Fitting a nanobody to the protease Prp

The surface we set our eyes on had two parts: one face of a helix and, beside it, a strand running into an acidic turn. It belonged to the ribosomal processing cysteine protease Prp from unclassified Eubacteriales, and a nanobody of 122 residues lay across it.

The target sequence: MTYVSFKISNGYIIGFDISGHSTAYADDIEGKLVCAAVSSAAYMAANTLTEILKAEADIHIDDARMKFMLKSDPHICQVCLEGFKLHLSQLANQYKNNLKVITEVL

The starting nanobody: QVQLQESGGGLVQAGGSLRLSCAASGRTSRINIMGWFRQAPGKEREFVAAVYWSSGSTYNADSVKGRFTISRDNAKNTVSLQMNSLKPEDTAVYYCAASTLVQPPTAEPRYWGQGTQVTVSS

Computed backbone of the complex, before any changes:
């Protein structure tokens, strides 16, 4: 199961944490498709924020995890981050057994 | 703009070792991943190894697992590839690569070095 946590501070989304991409089941095709879809959307969101909007961020990536935390003004990032949250929330509603999306107020 | 410069290629006997180095210059503060690809004559370029810059996490192609070790030096903006137990099939031009995008380790990088020849004789 893939877990996504959006981080909120002072009413702004300031980051996200994606984990749980590893699956042991060779025939969990839906889980693999959801993992790929979440990763693709996260790459688009992260690259939009850093390359297009020029935001500064701390990014931690390994085999099973991607954590993205803004270090600069989050206001200009909200359109992208709200869109990303909406997209993943709709995906989680469709694939309730493979994706869980939460919001965490810091 | 990122520029990459390889060093350390050469001729080595099978079973031997070689260490490649790559220095990054230019706008290096936005590098997310650096690594190595290789291309043998008449073959497509293939992924060898990469390191995520922020975490230090590494990824190796299956064909080199246990034999090649990638490492980084953030202060010098360099990566190294320690190649042990070399085989004739490791003969290739080795390219240093880097990307400023957030992407998986095997994805097409944005920046390439000129390449360094590694030849493993039997």
């Amino acid at each position: 199961m893939t877990y996504v946590s959006f981080k909120i501070s002072n009413g702004y989304i300031i980051g996200f944490d994606i984990s749980g991409h590893s699956t042991a089941y060779a025939d969990d095709i839906e889980g693999k498709l959801v993992c790929a879809a979440v990763s693709s959307a996260a790459y688009m969101a992260a690259n939009t924020l850093t390359e297009i909007l020029k935001a500064e961020a701390d990014i931690h990536i390994d085999d099973a995890r991607m954590k993205f935390m803004l270090k600069s003004d989050p206001h200009i990032c909200q359109v992208c981050l709200e869109g990303f949250k909406l997209h993943l929330s709709q995906l989680a509603n469709q694939y309730k057994n493979n994706l869980k999306v939460i919001t965490e107020v810091l | 703009q990122v520029q990459l410069q390889e060093s350390g290629g050469g001729l080595v006997q099978a079973g031997g070792s070689l260490r490649l180095s790559c220095a990054a210059s230019g706008r290096t503060s936005r590098i997310n991943i650096m690594g190595w690809f290789r291309q043998a004559p008449g073959k497509e370029r293939e992924f060898v190894a990469a390191v995520y810059w922020s975490s230090g996490s590494t990824y190796n192609a299956d064909s080199v697992k246990g034999r090649f070790t990638i490492s980084r030096d953030n202060a010098k903006n360099t990566v190294s590839l320690q190649m042990n137990s070399l085989k004739p099939e490791d003969t290739a031009v080795y390219y240093c690569a880097a990307s400023t995008l957030v992407q998986p380790p095997t994805a097409e990088p944005r920046y390439w070095g000129q390449g360094t020849q590694v030849t493993v004789s039997s």

I have numbered each chain sequentially, without an antibody scheme. At the outset, the binder's CDR3 loop covered the target helix from Tyr43 to Glu51, while CDR2 followed the target strand from Ile59 to Asp62. Every verdict on binding came from assessing predicted interfaces, so structures and outcomes alike were computed, not measured. In each round, a script mutated the best design so far, which I'll call the baseline.

1. We began with leucine 101 to valine, in CDR3. The leucine had rested against Asn47 and Glu51 on the target helix. Predicted affinity declined from the baseline, so leucine stayed. Valine kept only the target's Glu51, although the binder's Arg30 gained a hydrogen bond to the target backbone at Thr50. The shorter side chain probably could not span both helix residues.

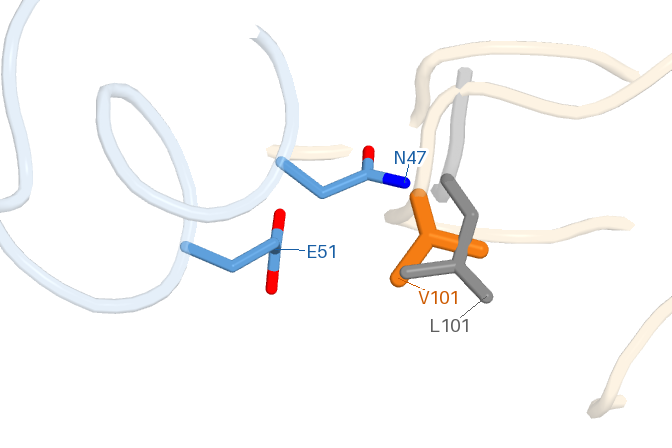
Leucine 101 to valine beside target Asn47 and Glu51, with the old side chain gray, the new one orange and target residues blue. In every panel, a dashed line is a polar contact in that particular model; the text goes by what most predictions agree on, which may be fewer bonds.

2. Next came asparagine 32 to leucine, in CDR1, where the asparagine had only grazed the target's Ile59. The mutation made predicted binding stronger and entered the baseline. Leucine settled against that isoleucine, and the binder's Tyr59 gained a hydrogen bond to the target's Asp63. A hydrocarbon side chain presumably suited this greasy spot better than a polar amide.

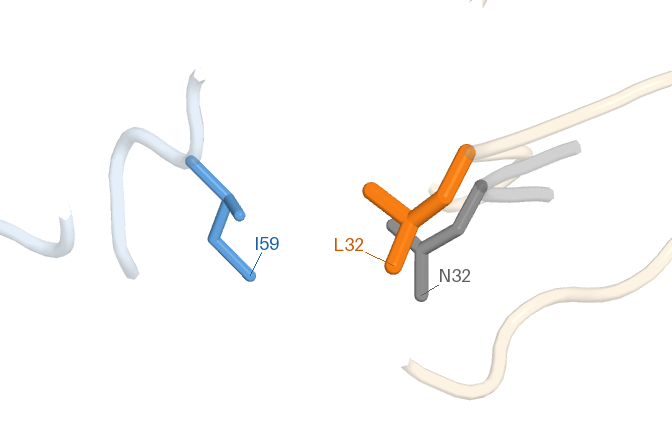
Asparagine 32 to leucine beside target Ile59.

3. This round tried serine 54 to histidine, in CDR2. The serine was by now hydrogen-bonded to the target backbone at Ile61. The calculation placed the variant about level with the baseline, and it was not kept. Histidine leaned on the target's His60, but the serine's bond vanished, as did hydrogen bonds from the binder's Ser55 and Tyr59. New packing may have roughly offset those losses.

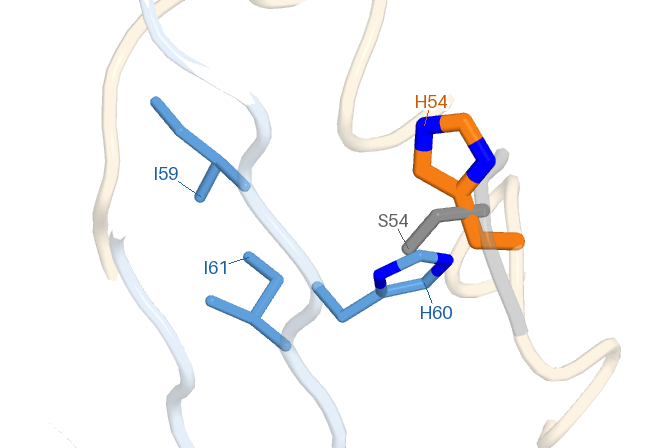
Serine 54 to histidine with target Ile59, His60 and Ile61.

4. Three CDR2 mutations came together: tyrosine 52 to glutamine, serine 54 to alanine and tyrosine 59 to methionine. On the target, the first two residues had engaged Ile61 and the third Asp63. The modelled grip loosened greatly, and the baseline stood. Glutamine still met the target's Ile61, but alanine hardly reached the strand and methionine found no lasting partner. Losing hydrogen-bonding hydroxyls was a likely cost, though no single mutation could be blamed.

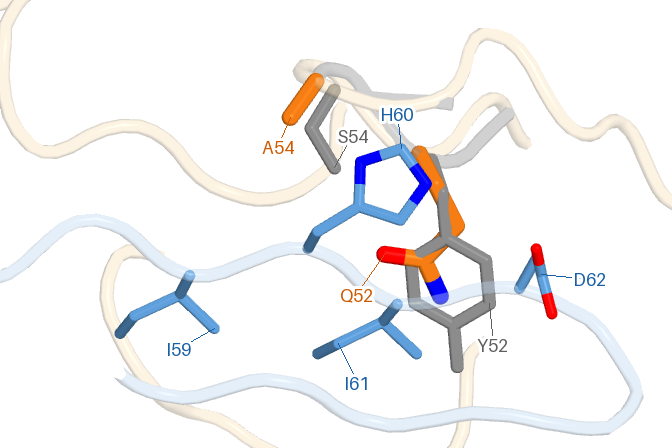
Serine 54 to alanine and tyrosine 52 to glutamine along target Ile59 to Asp62.

5. Then came serine 54 to histidine, serine 57 to lysine and valine 102 to alanine. On the target, the serines had contacted Ile61 and Asp62 respectively, and the valine Tyr43, Ala46, Ile61 and Met66. In this model, the trio appeared to leave the nanobody better at binding, and all were carried forward. Histidine lay against the target's His60 and hydrogen-bonded to its backbone at Ile59. Lysine formed salt bridges with the target's Asp62 and Asp63, while alanine kept the target's Tyr43 and a backbone hydrogen bond to its Asn47. Charge pairing plausibly helped, but the credit belonged to the set.

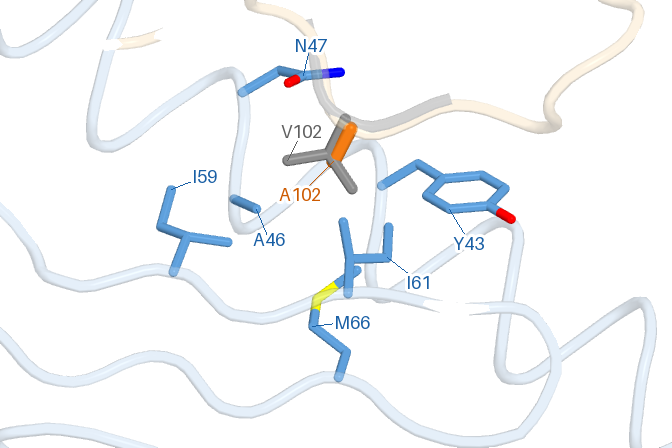
Valine 102 to alanine among target Tyr43, Ala46, Asn47, Ile61 and Met66.

6. Leucine 32 to aspartate was paired with serine 55 to aspartate. The leucine had covered the target's Ile59 and Ile61, and the serine had touched its Asp62. Predicted affinity fell steeply, and both were dropped. No reliable bound arrangement emerged, so there were no contacts to inspect. I suspect that charge beside hydrophobic residues, and one acid beside another, were both unfavorable.

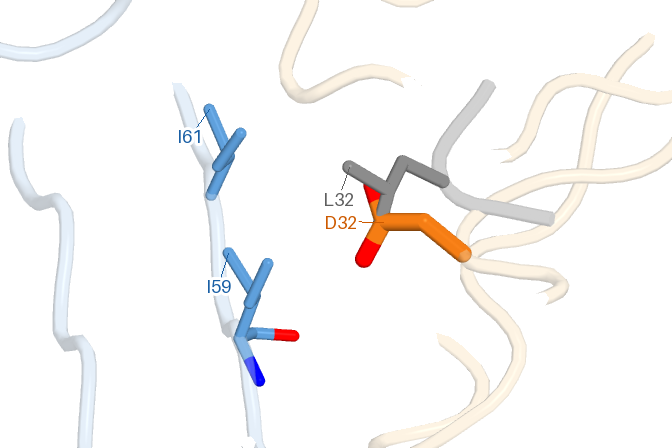
Leucine 32 to aspartate near target Ile59 and Ile61.

7. The same positions, with the same partners, then took leucine 32 to isoleucine and serine 55 to threonine. These made computed binding weaker and were discarded. Threonine still touched the target's Asp62, but isoleucine only brushed its Ile61. The binder also lost the His54 hydrogen bond and the Lys57 bridge to target Asp62. Branching close to the backbone may have disturbed the fit along the strand.

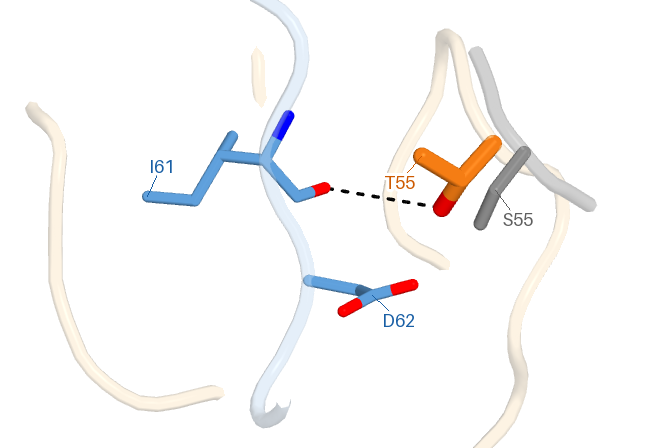
Serine 55 to threonine beside target Ile61 and Asp62.

8. Tyrosine 52 to arginine came alone. The ring had stretched across the target's Ile61, Asp62 and Asp63. The prediction placed this variant below the baseline, so tyrosine remained. Arginine held only the target's Ile61 and bridged neither nearby acid, while the binder's Leu32, His54 and Lys57 each lost contact in part. Apparently a broad ring served better here than a complementary charge.

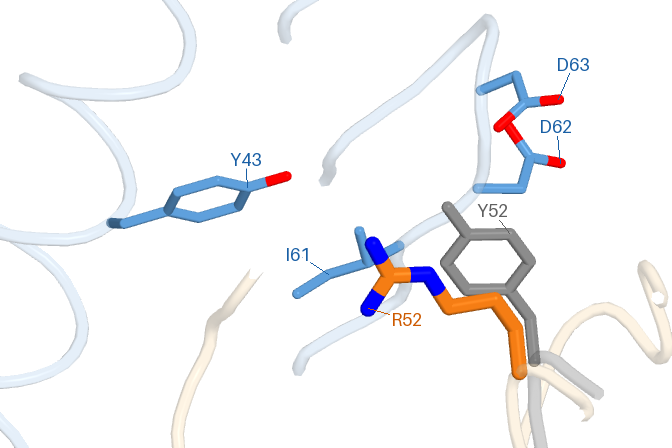
Tyrosine 52 to arginine with target Tyr43, Ile61, Asp62 and Asp63.

9. The next round combined tyrosine 52 to leucine, alanine 102 to valine and arginine 110 to glutamate. On the target, tyrosine had covered Ile61 through Asp63, alanine had met Tyr43 and Asn47, and arginine had paired with Glu51. The predicted grip loosened sharply, and nothing was kept. The nanobody could not be placed with confidence. Turning a salt bridge into a repulsion was one plausible cause, inseparable from the other mutations.

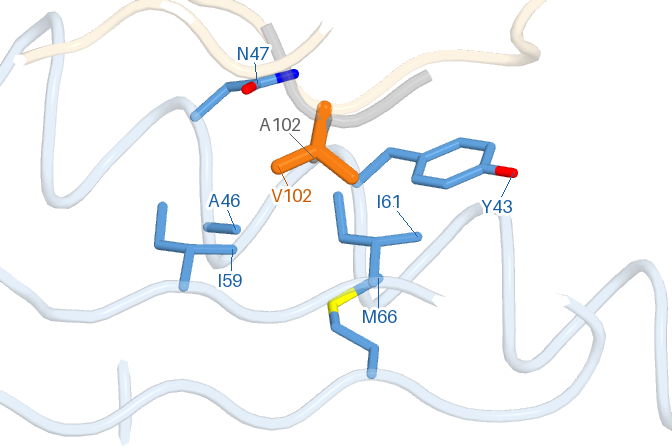
Alanine 102 to valine among target Tyr43, Ala46, Asn47, Ile61 and Met66.

10. Leucine 32 to asparagine arrived with leucine 101 to valine. The first leucine had sat on the target's Ile59 and Ile61, the second on its Asn47 and Glu51. In the model, the pair seemed to leave the nanobody far worse at binding, and both leucines stayed. Asparagine scarcely reached the strand, and valine retained only the target's Glu51. Packing probably suffered on both sides of the site, in keeping with the first two rounds.

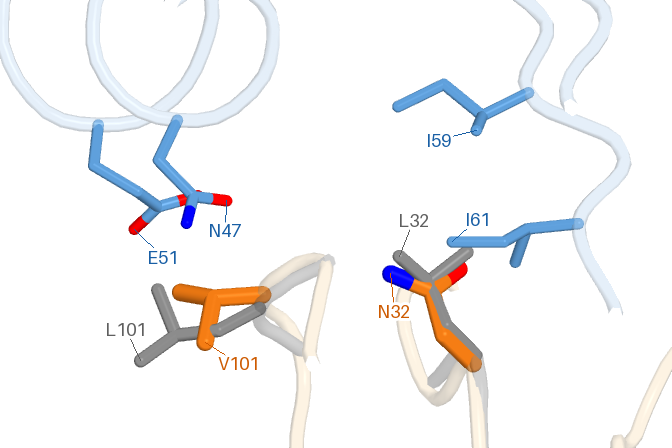
Leucine 101 to valine and leucine 32 to asparagine with target Asn47, Glu51, Ile59 and Ile61.

11. We then saw leucine 32 to isoleucine, tyrosine 52 to tryptophan and leucine 101 to valine. The first two residues had lain along the target's strand and turn, the third on its helix. Computed affinity dropped far below the baseline, which was retained. On the target, isoleucine merely skimmed Ile61, tryptophan missed Asp63, and valine kept Asn47 and Glu51. The binder's His54 hydrogen bond and Arg110 salt bridge disappeared, suggesting that similar chemistry could not substitute for shape.

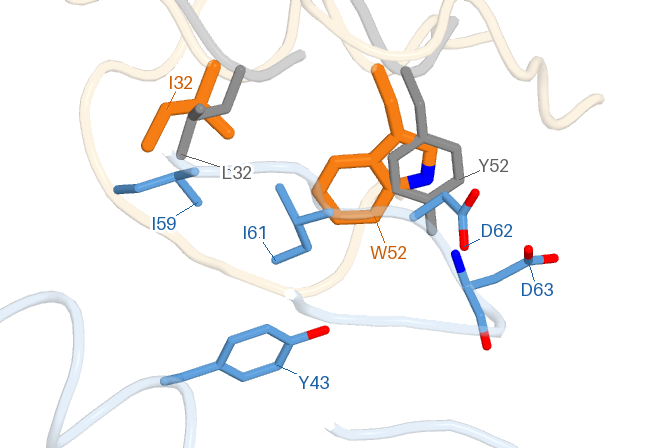
Tyrosine 52 to tryptophan and leucine 32 to isoleucine with target Ile59, Ile61, Asp62 and Asp63.

12. Histidine 54 to glycine came with lysine 57 to isoleucine. Histidine had engaged the target's Ile59 backbone and His60, and lysine its Asp62 and Asp63. The mutations made modelled binding much weaker and were set aside. Glycine made little contact, and isoleucine touched the target's Asp62 with no charge to offer. The missing hydrogen bond and salt bridges likely contributed, perhaps along with a floppier loop.

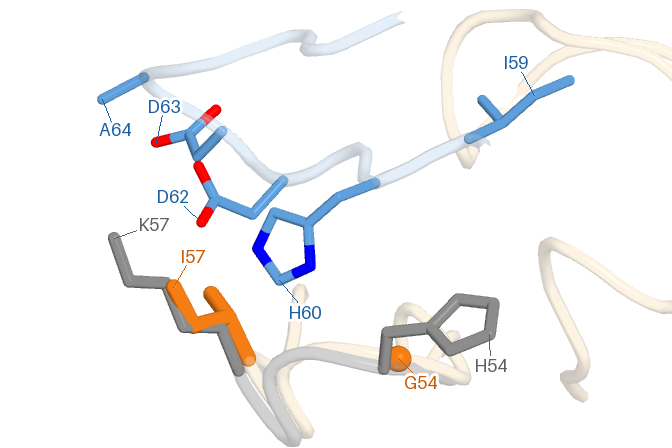
Lysine 57 to isoleucine and histidine 54 to glycine with target Ile59, His60, Asp62 and Asp63.

13. Next were tyrosine 59 to lysine and proline 104 to glutamate. The tyrosine had no consistent partner by then, and the proline rested on the target's Tyr43. The calculation placed the pair above the baseline, and both were adopted. Glutamate still lay against that target tyrosine and added a hydrogen bond to it, while lysine made no lasting contact. The added bond was the visible candidate for the gain, but neither mutation was tested alone.

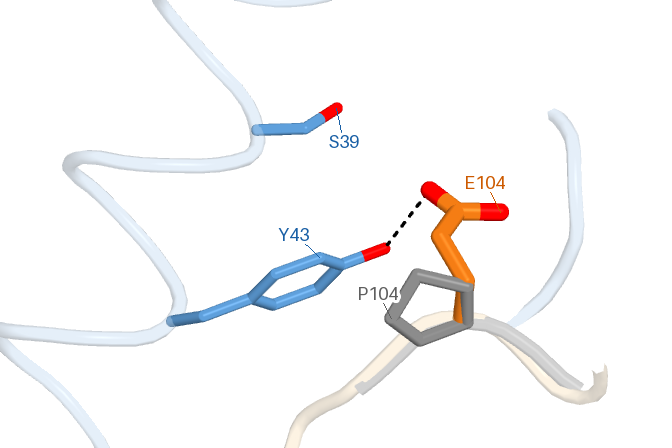
Proline 104 to glutamate beside target Ser39 and Tyr43.

14. Arginine 30 to lysine took us back to CDR1. The arginine had hydrogen-bonded to the target backbone at Thr50 and formed a salt bridge with its Glu51. The predicted grip neither tightened nor loosened appreciably, so arginine stayed. Lysine held neither interaction, and the contacts did not explain why that cost so little.

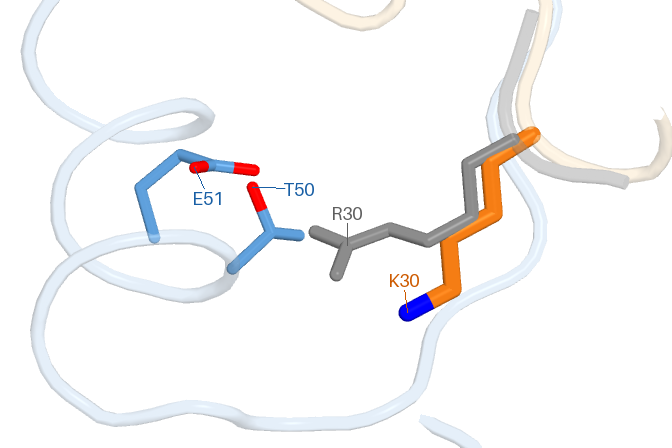
Arginine 30 to lysine near target Thr50 and Glu51.

15. Alanine 102 to leucine followed. Alanine had touched the target's Tyr43 and, through its own backbone, hydrogen-bonded to the target's Asn47. In this model, the mutation appeared to leave binding far worse, and alanine remained. Leucine kept both interactions and also reached the target's Ile59, Ile61 and Met66, so contacts alone gave no explanation. My guess is that it crowded the space between helix and strand.

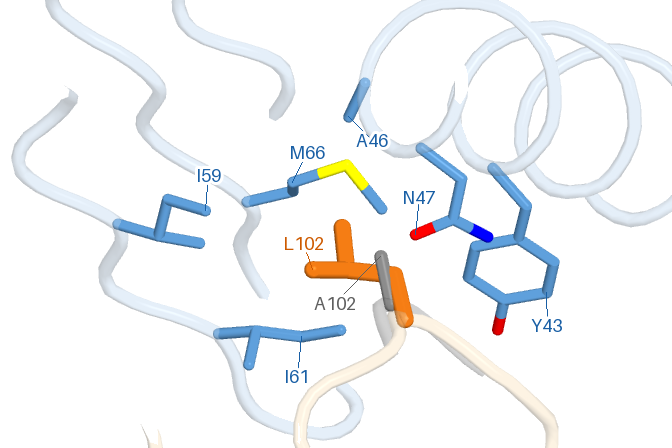
Alanine 102 to leucine among target Tyr43, Asn47, Ile59, Ile61 and Met66.

16. This round brought leucine 32 to isoleucine, leucine 101 to valine and glutamate 104 to arginine. On the target, the first leucine had met Ile59 and Ile61, the second Asn47 and Glu51, and the glutamate Tyr43. Expected affinity declined heavily, leaving the baseline unchanged. Valine kept its partners, but isoleucine and arginine made only glancing contact, and the binder's Arg110 lost its salt bridge. These losses probably added up.

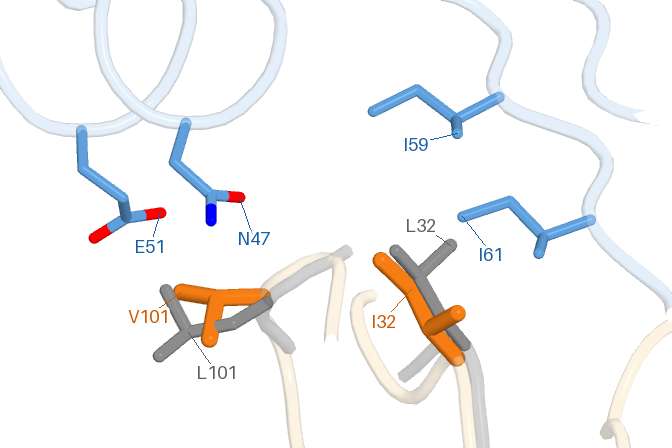
Leucine 101 to valine and leucine 32 to isoleucine with target Asn47, Glu51, Ile59 and Ile61.

The best design was therefore the one from round 13, with a confidently modelled interface and far better predicted binding than the start. It carried asparagine 32 to leucine, serine 54 to histidine, serine 57 to lysine, tyrosine 59 to lysine, valine 102 to alanine and proline 104 to glutamate.

Its sequence: QVQLQESGGGLVQAGGSLRLSCAASGRTSRILIMGWFRQAPGKEREFVAAVYWHSGKTKNADSVKGRFTISRDNAKNTVSLQMNSLKPEDTAVYYCAASTLAQEPTAEPRYWGQGTQVTVSS

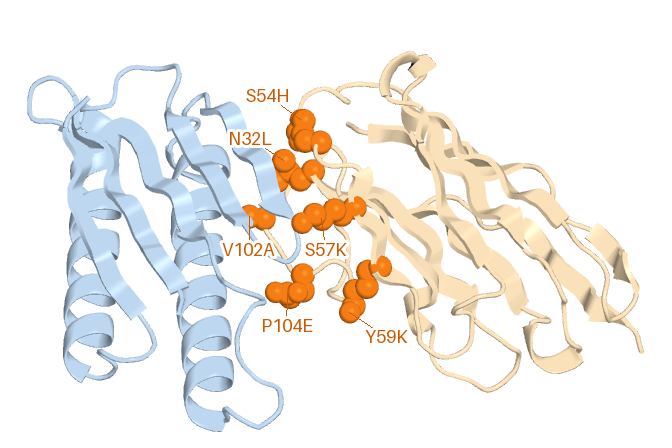
The whole final complex, with the target pale blue, the binder pale orange and side chains that differ from the start as orange spheres.

So what did this target want? Along the strand and turn, the predictions favored a binder with Leu32 on the target's hydrophobic Ile59 and Ile61, and with Tyr52 spread across target Ile61 through Asp63. They also favored the binder's His54 against target His60 and its positive Lys57 beside target Asp62 and Asp63, though only as parts of a combination.

On the helix, they favored the reach of the binder's Leu101 across target Asn47 and Glu51, and a small side chain at binder position 102. With less direct support, they favored a hydrogen-bonding Glu104 facing target Tyr43 and a positive Arg110 facing target Glu51. They argued against shortening or reshaping the two leucines, replacing the ring at binder position 52, adding bulk at 102 and, more tentatively, setting acids beside the target's own.